User: A proline stands out in the site where this nanobody meets its target, a cupin-superfamily mannose-6-phosphate isomerase from Pseudonocardia.

Target sequence: MDELVRGHDDGDPERWDDAVGGTLTFRALFGRTLTATSDLTAGVAEFAPGEHLAAHWHHAAEIYLVTAGHGTVRLGDDLLDVRAGSTVFVPGGRVHGVRNTGVTPLSVFYVLAADDVADVAYHFTGDDHGPG

Starting nanobody: QVQLVESGGGLVQAGGSLRLSCAASGYTDSINAMGWFRQAPGKEREGVAAMVLKSGLRLYADSVKGRFTISRDKGKNTVYLQMDSLKPEDTATYYCAAYQYDSSRRLKKHWGQGTQVTVSS

What surrounds that proline?

Reply: Numbering each chain sequentially, it is the target's Pro49, a loop residue flanked by Ala48 and Gly50, with Arg15, Glu51 and Pro105 also in the site. All structures and outcomes here are predictions, with no experimental test behind them. Each mutant is built on and compared with the best design so far, the incumbent.

User: What does A33T do in CDR1?

Reply: The modelled interface improves, and this mutant becomes the incumbent. Threonine rests against the target's Pro49 as alanine does, while the binder's Tyr99 loses its hydrogen bond to the target's Val103 backbone. These contacts don't explain the gain.

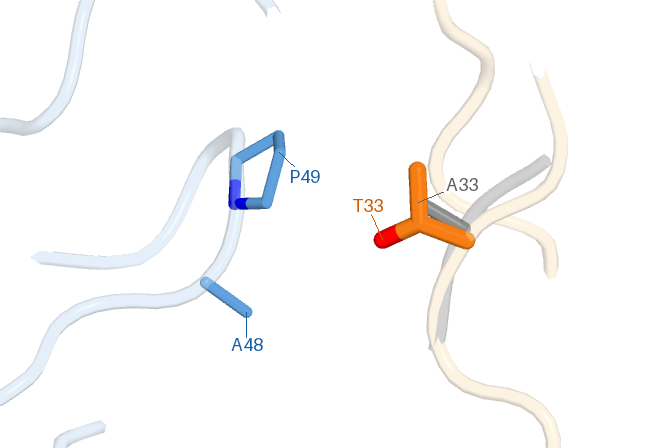
A33T beside target Ala48 and Pro49, with the old side chain gray, the new one orange and target residues blue. Throughout, dashed lines are the polar contacts of just the one model drawn; the text follows the consensus of the predictions, so the two can differ.

User: And A50G in CDR2 with L107I in CDR3?

Reply: The pair is predicted to be severely damaging. In the incumbent, Ala50 meets the target's Val103, and Leu107 lies against its Ala48 and Pro105. The mutant cannot be placed reliably on the target. Removing a methyl group or shifting a branch could spoil the nonpolar fit, but the effects are inseparable here.

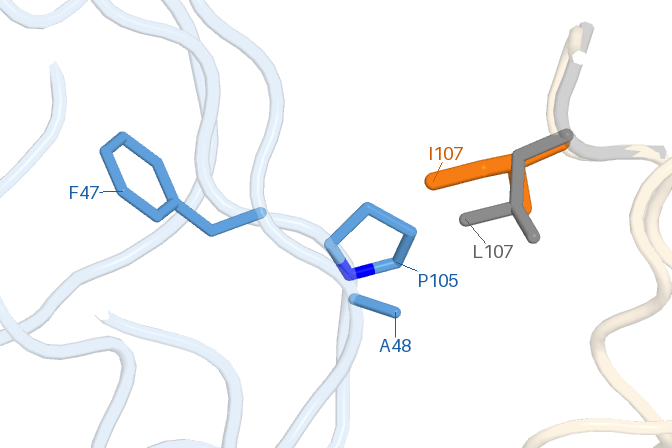
L107I with target Phe47, Ala48 and Pro105.

User: What about L59Y in CDR2 plus R105S in CDR3?

Reply: Computed binding goes down sharply. Leu59 ordinarily sits against the target's Pro49, and Arg105 against its Pro13. With both replaced, no dependable binding arrangement emerges, so neither mutation can be singled out.

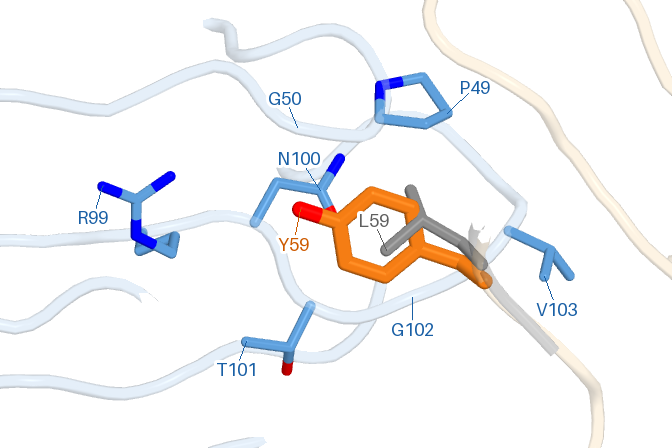
L59Y with target Pro49, Gly50 and the stretch from Arg99 to Val103.

User: And R105G alone?

Reply: It is predicted to be tolerated, with no clear change, so the incumbent stays. Arginine's contact with the target's Pro13 gives way to glycine grazing Pro13 and Thr25. This side chain appears dispensable, which casts suspicion on L59Y in the previous pair, though serine is not glycine.

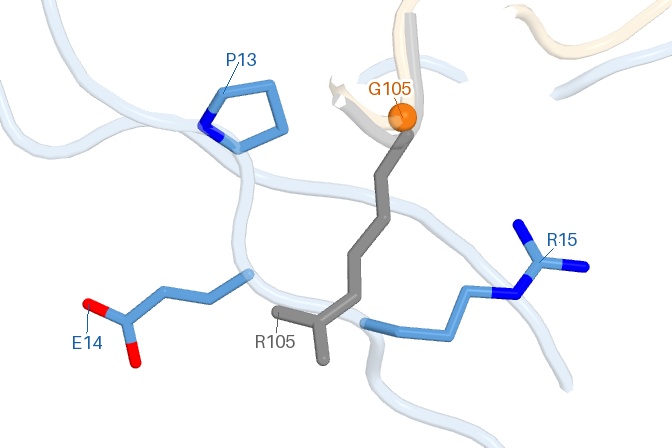
R105G with target Pro13, Glu14 and Arg15.

User: How does L57F in CDR2 fare?

Reply: The calculation disfavors it. Leucine only brushes the target's Gly50, whereas phenylalanine reaches Gly132, its last residue. A chain end may be too mobile to offer useful support, but the contacts give no firm reason for the decline.

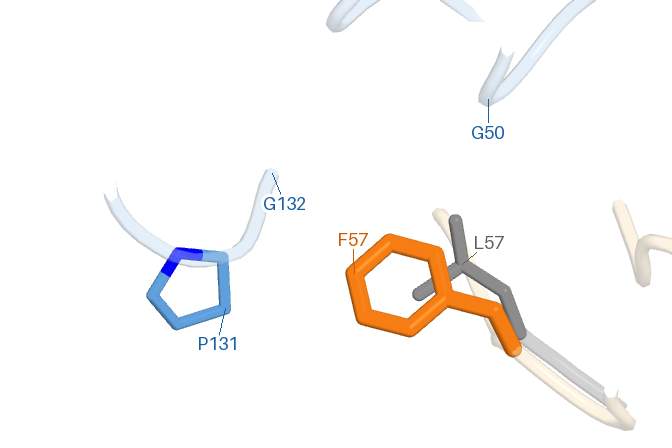
L57F with target Gly50, Pro131 and Gly132.

User: What happens with N32S in CDR1 and V52N in CDR2?

Reply: Together they are predicted to strengthen binding, making a new incumbent. Both original residues only skim the target. Now Ser32 hydrogen-bonds to the target's Glu51, while Asn52 bonds to its Pro49 backbone and leans on Gly50.

Elsewhere in the binder, Thr33 also bonds to that backbone, Ala50 reaches Pro49, and Lys54 forms a salt bridge with the target's Asp17. Small polar groups seem to suit the loop's available oxygens, though neither mutation can take sole credit.

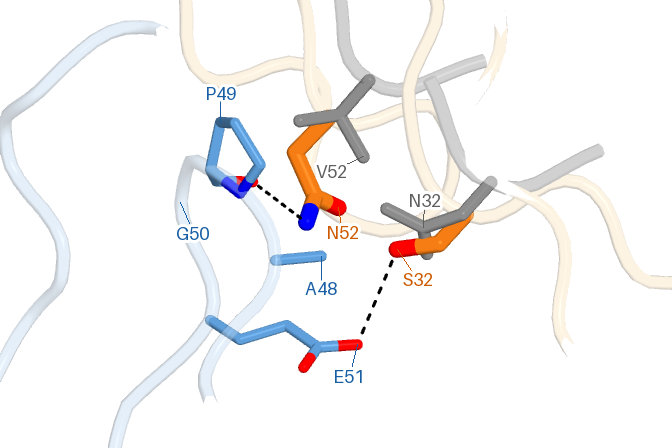
V52N and N32S with target Ala48, Pro49, Gly50 and Glu51.

User: What if T33A then restores the original alanine?

Reply: The calculation favors it, and it is carried forward. Alanine gives up threonine's hydrogen bond but stays against the target's Pro49. The binder's Leu59 gains contact with the target's Gly102, and Tyr99 recovers its bond to the Val103 backbone. The preference at position 33 apparently depends on its neighbors.

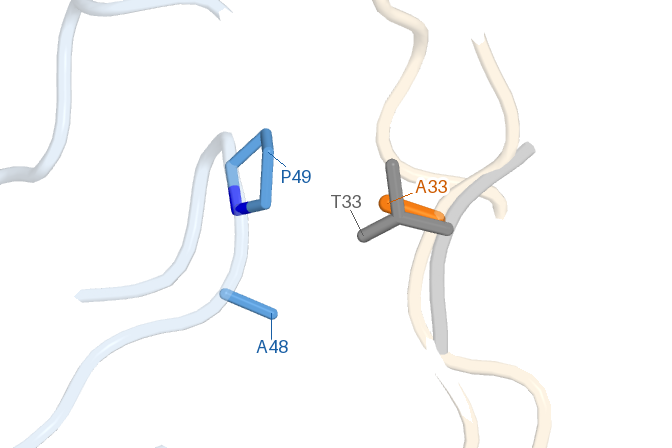
T33A beside target Ala48 and Pro49.

User: How about L57G with Y101P in CDR3?

Reply: The modelled interface deteriorates greatly. Gly57 loses leucine's faint contacts with the target's Gly50 and Arg99. Tyr101 hydrogen-bonds to the target's Arg15 and Glu51 and lies against both and Thr25; proline keeps only nonpolar contact with Arg15.

The binder's Arg105 picks up the target's Glu14, but Tyr99, Arg106 and Leu107 lose their holds on its Val103, Gly11 and Pro105, respectively. Proline may distort CDR3, although the glycine could contribute too.

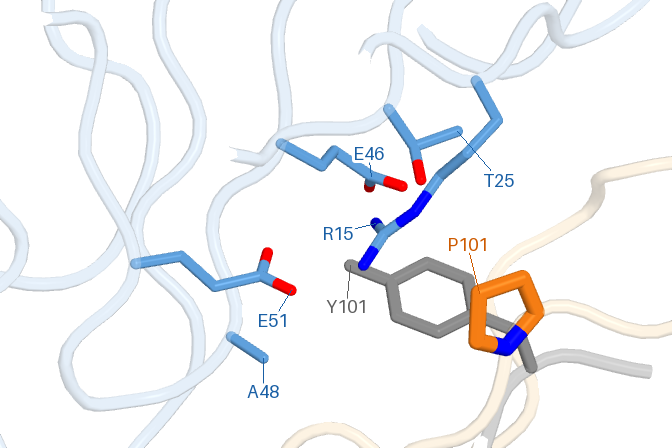
Y101P with target Arg15, Thr25, Ala48 and Glu51.

User: And Y101S by itself?

Reply: It is predicted to weaken binding. Serine still touches and hydrogen-bonds to the target's Arg15, but seems too short for Thr25 and Glu51. A new contact between the binder's Tyr99 and the target's Ala48 does not make up the difference.

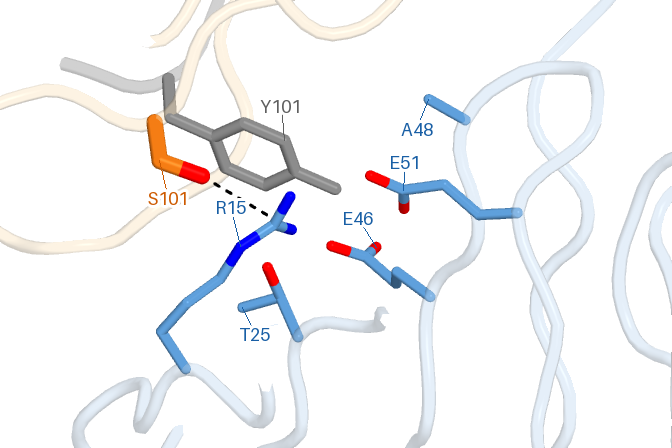
Y101S with target Arg15, Thr25, Ala48 and Glu51.

User: What does L107A do?

Reply: Computed binding drops steeply. Leucine covers the target's Ala48 and Pro105, whereas alanine merely grazes its Pro13. The binder's Tyr101 gains contact with Ala48 but loses its bond to Arg15, Ala33 leaves Pro49, and Tyr99 loses its bond to Val103. Leucine's bulk probably steadies much of the interface.

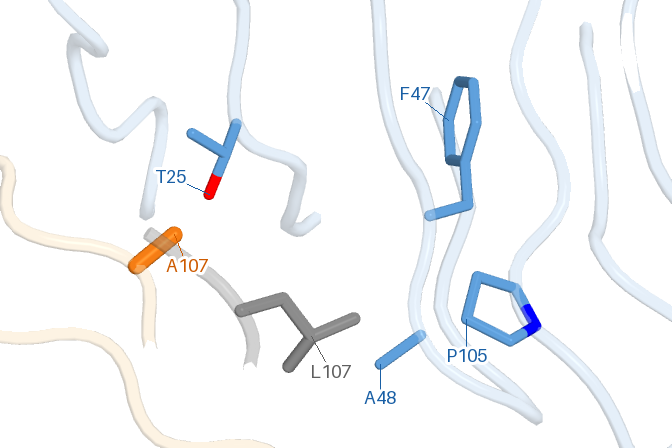
L107A with target Phe47, Ala48 and Pro105.

User: What about Y101F?

Reply: This mutant is disfavored by the calculation. The ring still lies against the target's Arg15 and Thr25, but tyrosine's hydrogen bonds and its Glu51 contact disappear, and the binder's Leu107 slips off the target's Pro105. Taken with the serine result, this suggests that ring and hydroxyl both matter.

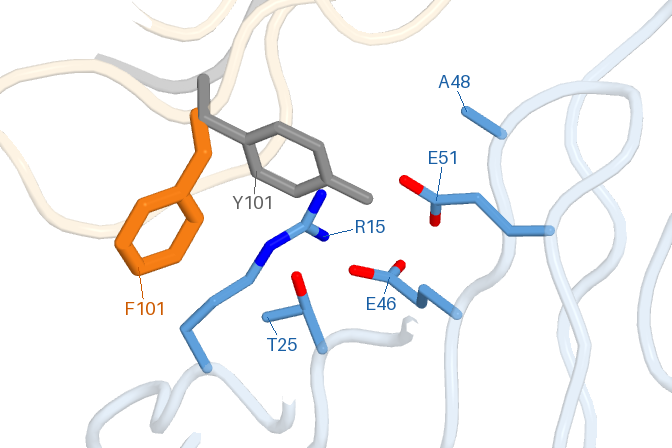
Y101F with target Arg15, Thr25, Ala48 and Glu51.

User: And L59H?

Reply: The modelled interface deteriorates. Leucine spans the target's Pro49, Thr101 and Gly102, while histidine retains only Thr101. A flat, polar ring probably fits this surface less well than a branched aliphatic chain.

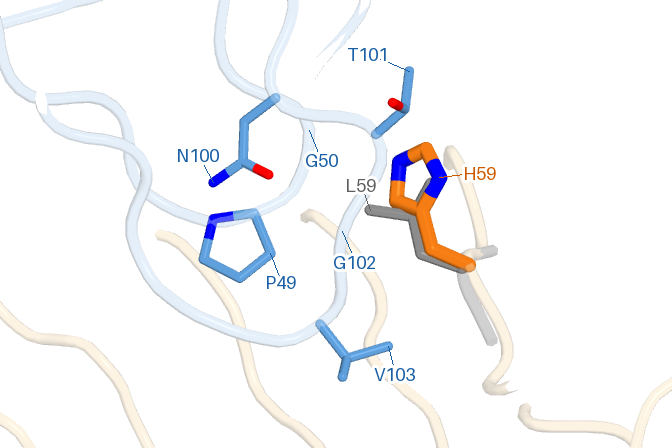
L59H with target Pro49, Thr101 and Gly102.

User: What comes of S32L with R106S in CDR3?

Reply: The combination is predicted to be damaging. Leu32 trades serine's bond to the target's Glu51 for contact with its Arg15 and Ala48. Arg106 bonds to the target's Asp9 and Gly11 backbones and rests on Pro13, despite the like charge of Arg27 nearby; Ser106 instead bonds to Arg27 and Glu46.

The binder's Tyr99 and Tyr101 also lose their hydrogen bonds to the target. That wider loss may outweigh the new contacts, and either mutation could cause it.

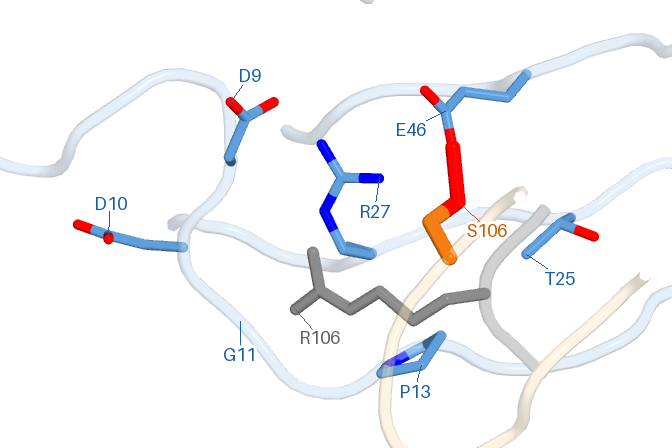
R106S with target Asp9, Gly11, Pro13, Arg27 and Glu46.

User: How does Y101E fare?

Reply: It is predicted to weaken binding greatly. Glutamate forms a salt bridge with the target's Arg15 but abandons Thr25 and Glu51. The binder's Ser32 also loses Glu51, and Leu107 loses the target's Pro105. Like the other replacements, it fails to link Arg15 with Glu51, and its negative charge may also repel the latter.

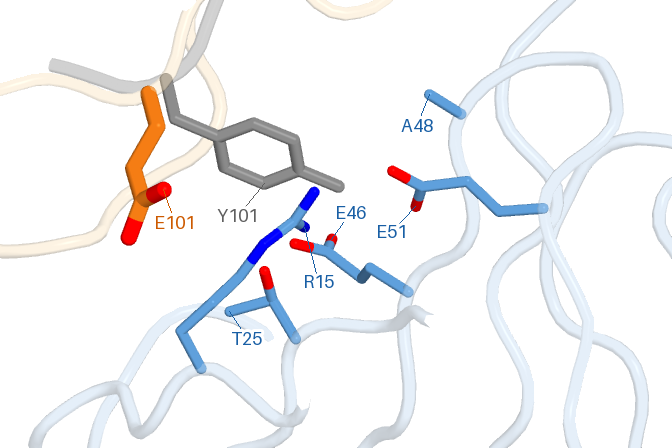
Y101E with target Arg15, Thr25, Glu46 and Glu51.

User: And R106F?

Reply: Computed binding goes down. Phenylalanine keeps contact with the target's Pro13 and removes the positive charge near its Arg27, but cannot hydrogen-bond to the Asp9 and Gly11 backbones. Those bonds seem to be worth more than relief from the repulsion.

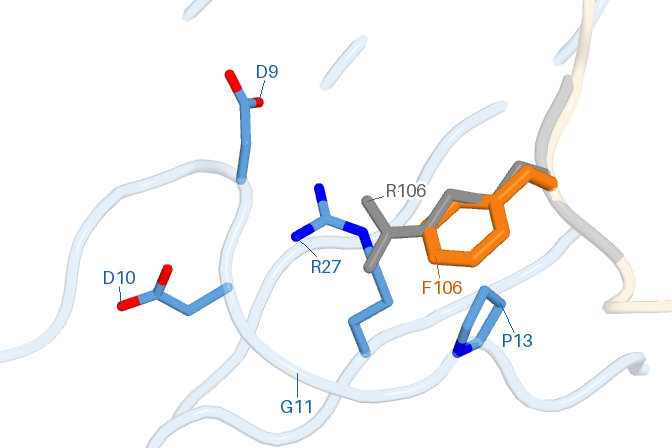
R106F with target Asp9, Gly11, Pro13 and Arg27.

User: What about Y99F with K109T, both in CDR3?

Reply: The pair is predicted to be advantageous and becomes the incumbent. Phe99 stays against the target's Pro49 and Pro105, without tyrosine's bond to the Val103 backbone. Lys109 has no persistent target contact, while threonine lightly touches Pro105. A plain aromatic ring may suit the two prolines, but neither mutation is isolated, so the source of the gain is uncertain.

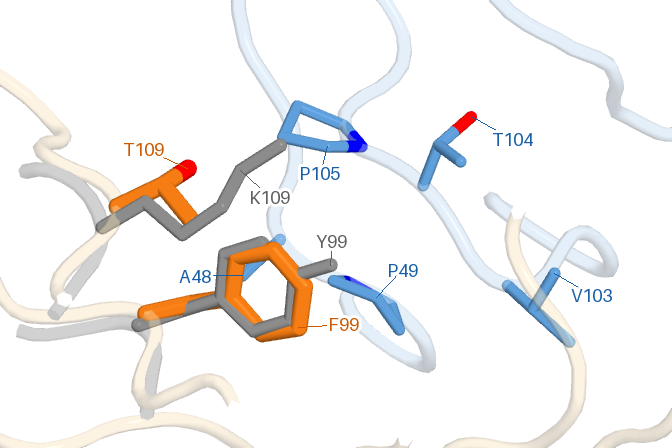
Y99F and K109T with target Pro49, Val103 and Pro105.

User: Which design is best overall?

Reply: That last mutant, carrying N32S, V52N, Y99F and K109T. Its modelled interface is confidently placed and far better than the starting one.

Final nanobody: QVQLVESGGGLVQAGGSLRLSCAASGYTDSISAMGWFRQAPGKEREGVAAMNLKSGLRLYADSVKGRFTISRDKGKNTVYLQMDSLKPEDTATYYCAAFQYDSSRRLKTHWGQGTQVTVSS

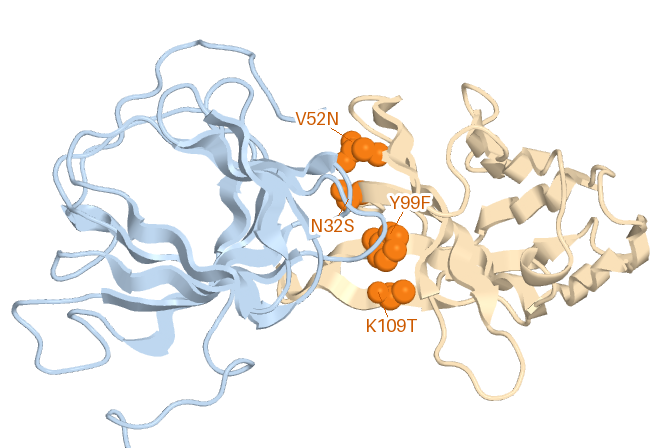
The final complex, with the target pale blue, the binder pale orange and side chains that differ from the start as orange spheres.

User: So what does this target want from a binder?

Reply: The predictions favor nonpolar cover around the target's Ala48, Pro49 and Val103 to Pro105. The binder supplies it with leucines at 59 and 107, an aromatic ring at 99, small residues at 33 and 50, and the framework's Phe37.

They also favor well-placed polar groups. The binder's Tyr101 links the target's Arg15 and Glu51, and Arg106 holds its Asp9 and Gly11 backbones. Ser32 and Asn52, favored as a pair, engage its Glu51 and Pro49 backbone, while Lys54 meets its Asp17.

On the binder, the calculations argue against shrinking Leu107, replacing Tyr101 (especially with glutamate), or putting rings at 57, 59 or 106, while position 105 appears more forgiving. A new contact, even a salt bridge, can be a poor trade when neighboring residues lose theirs.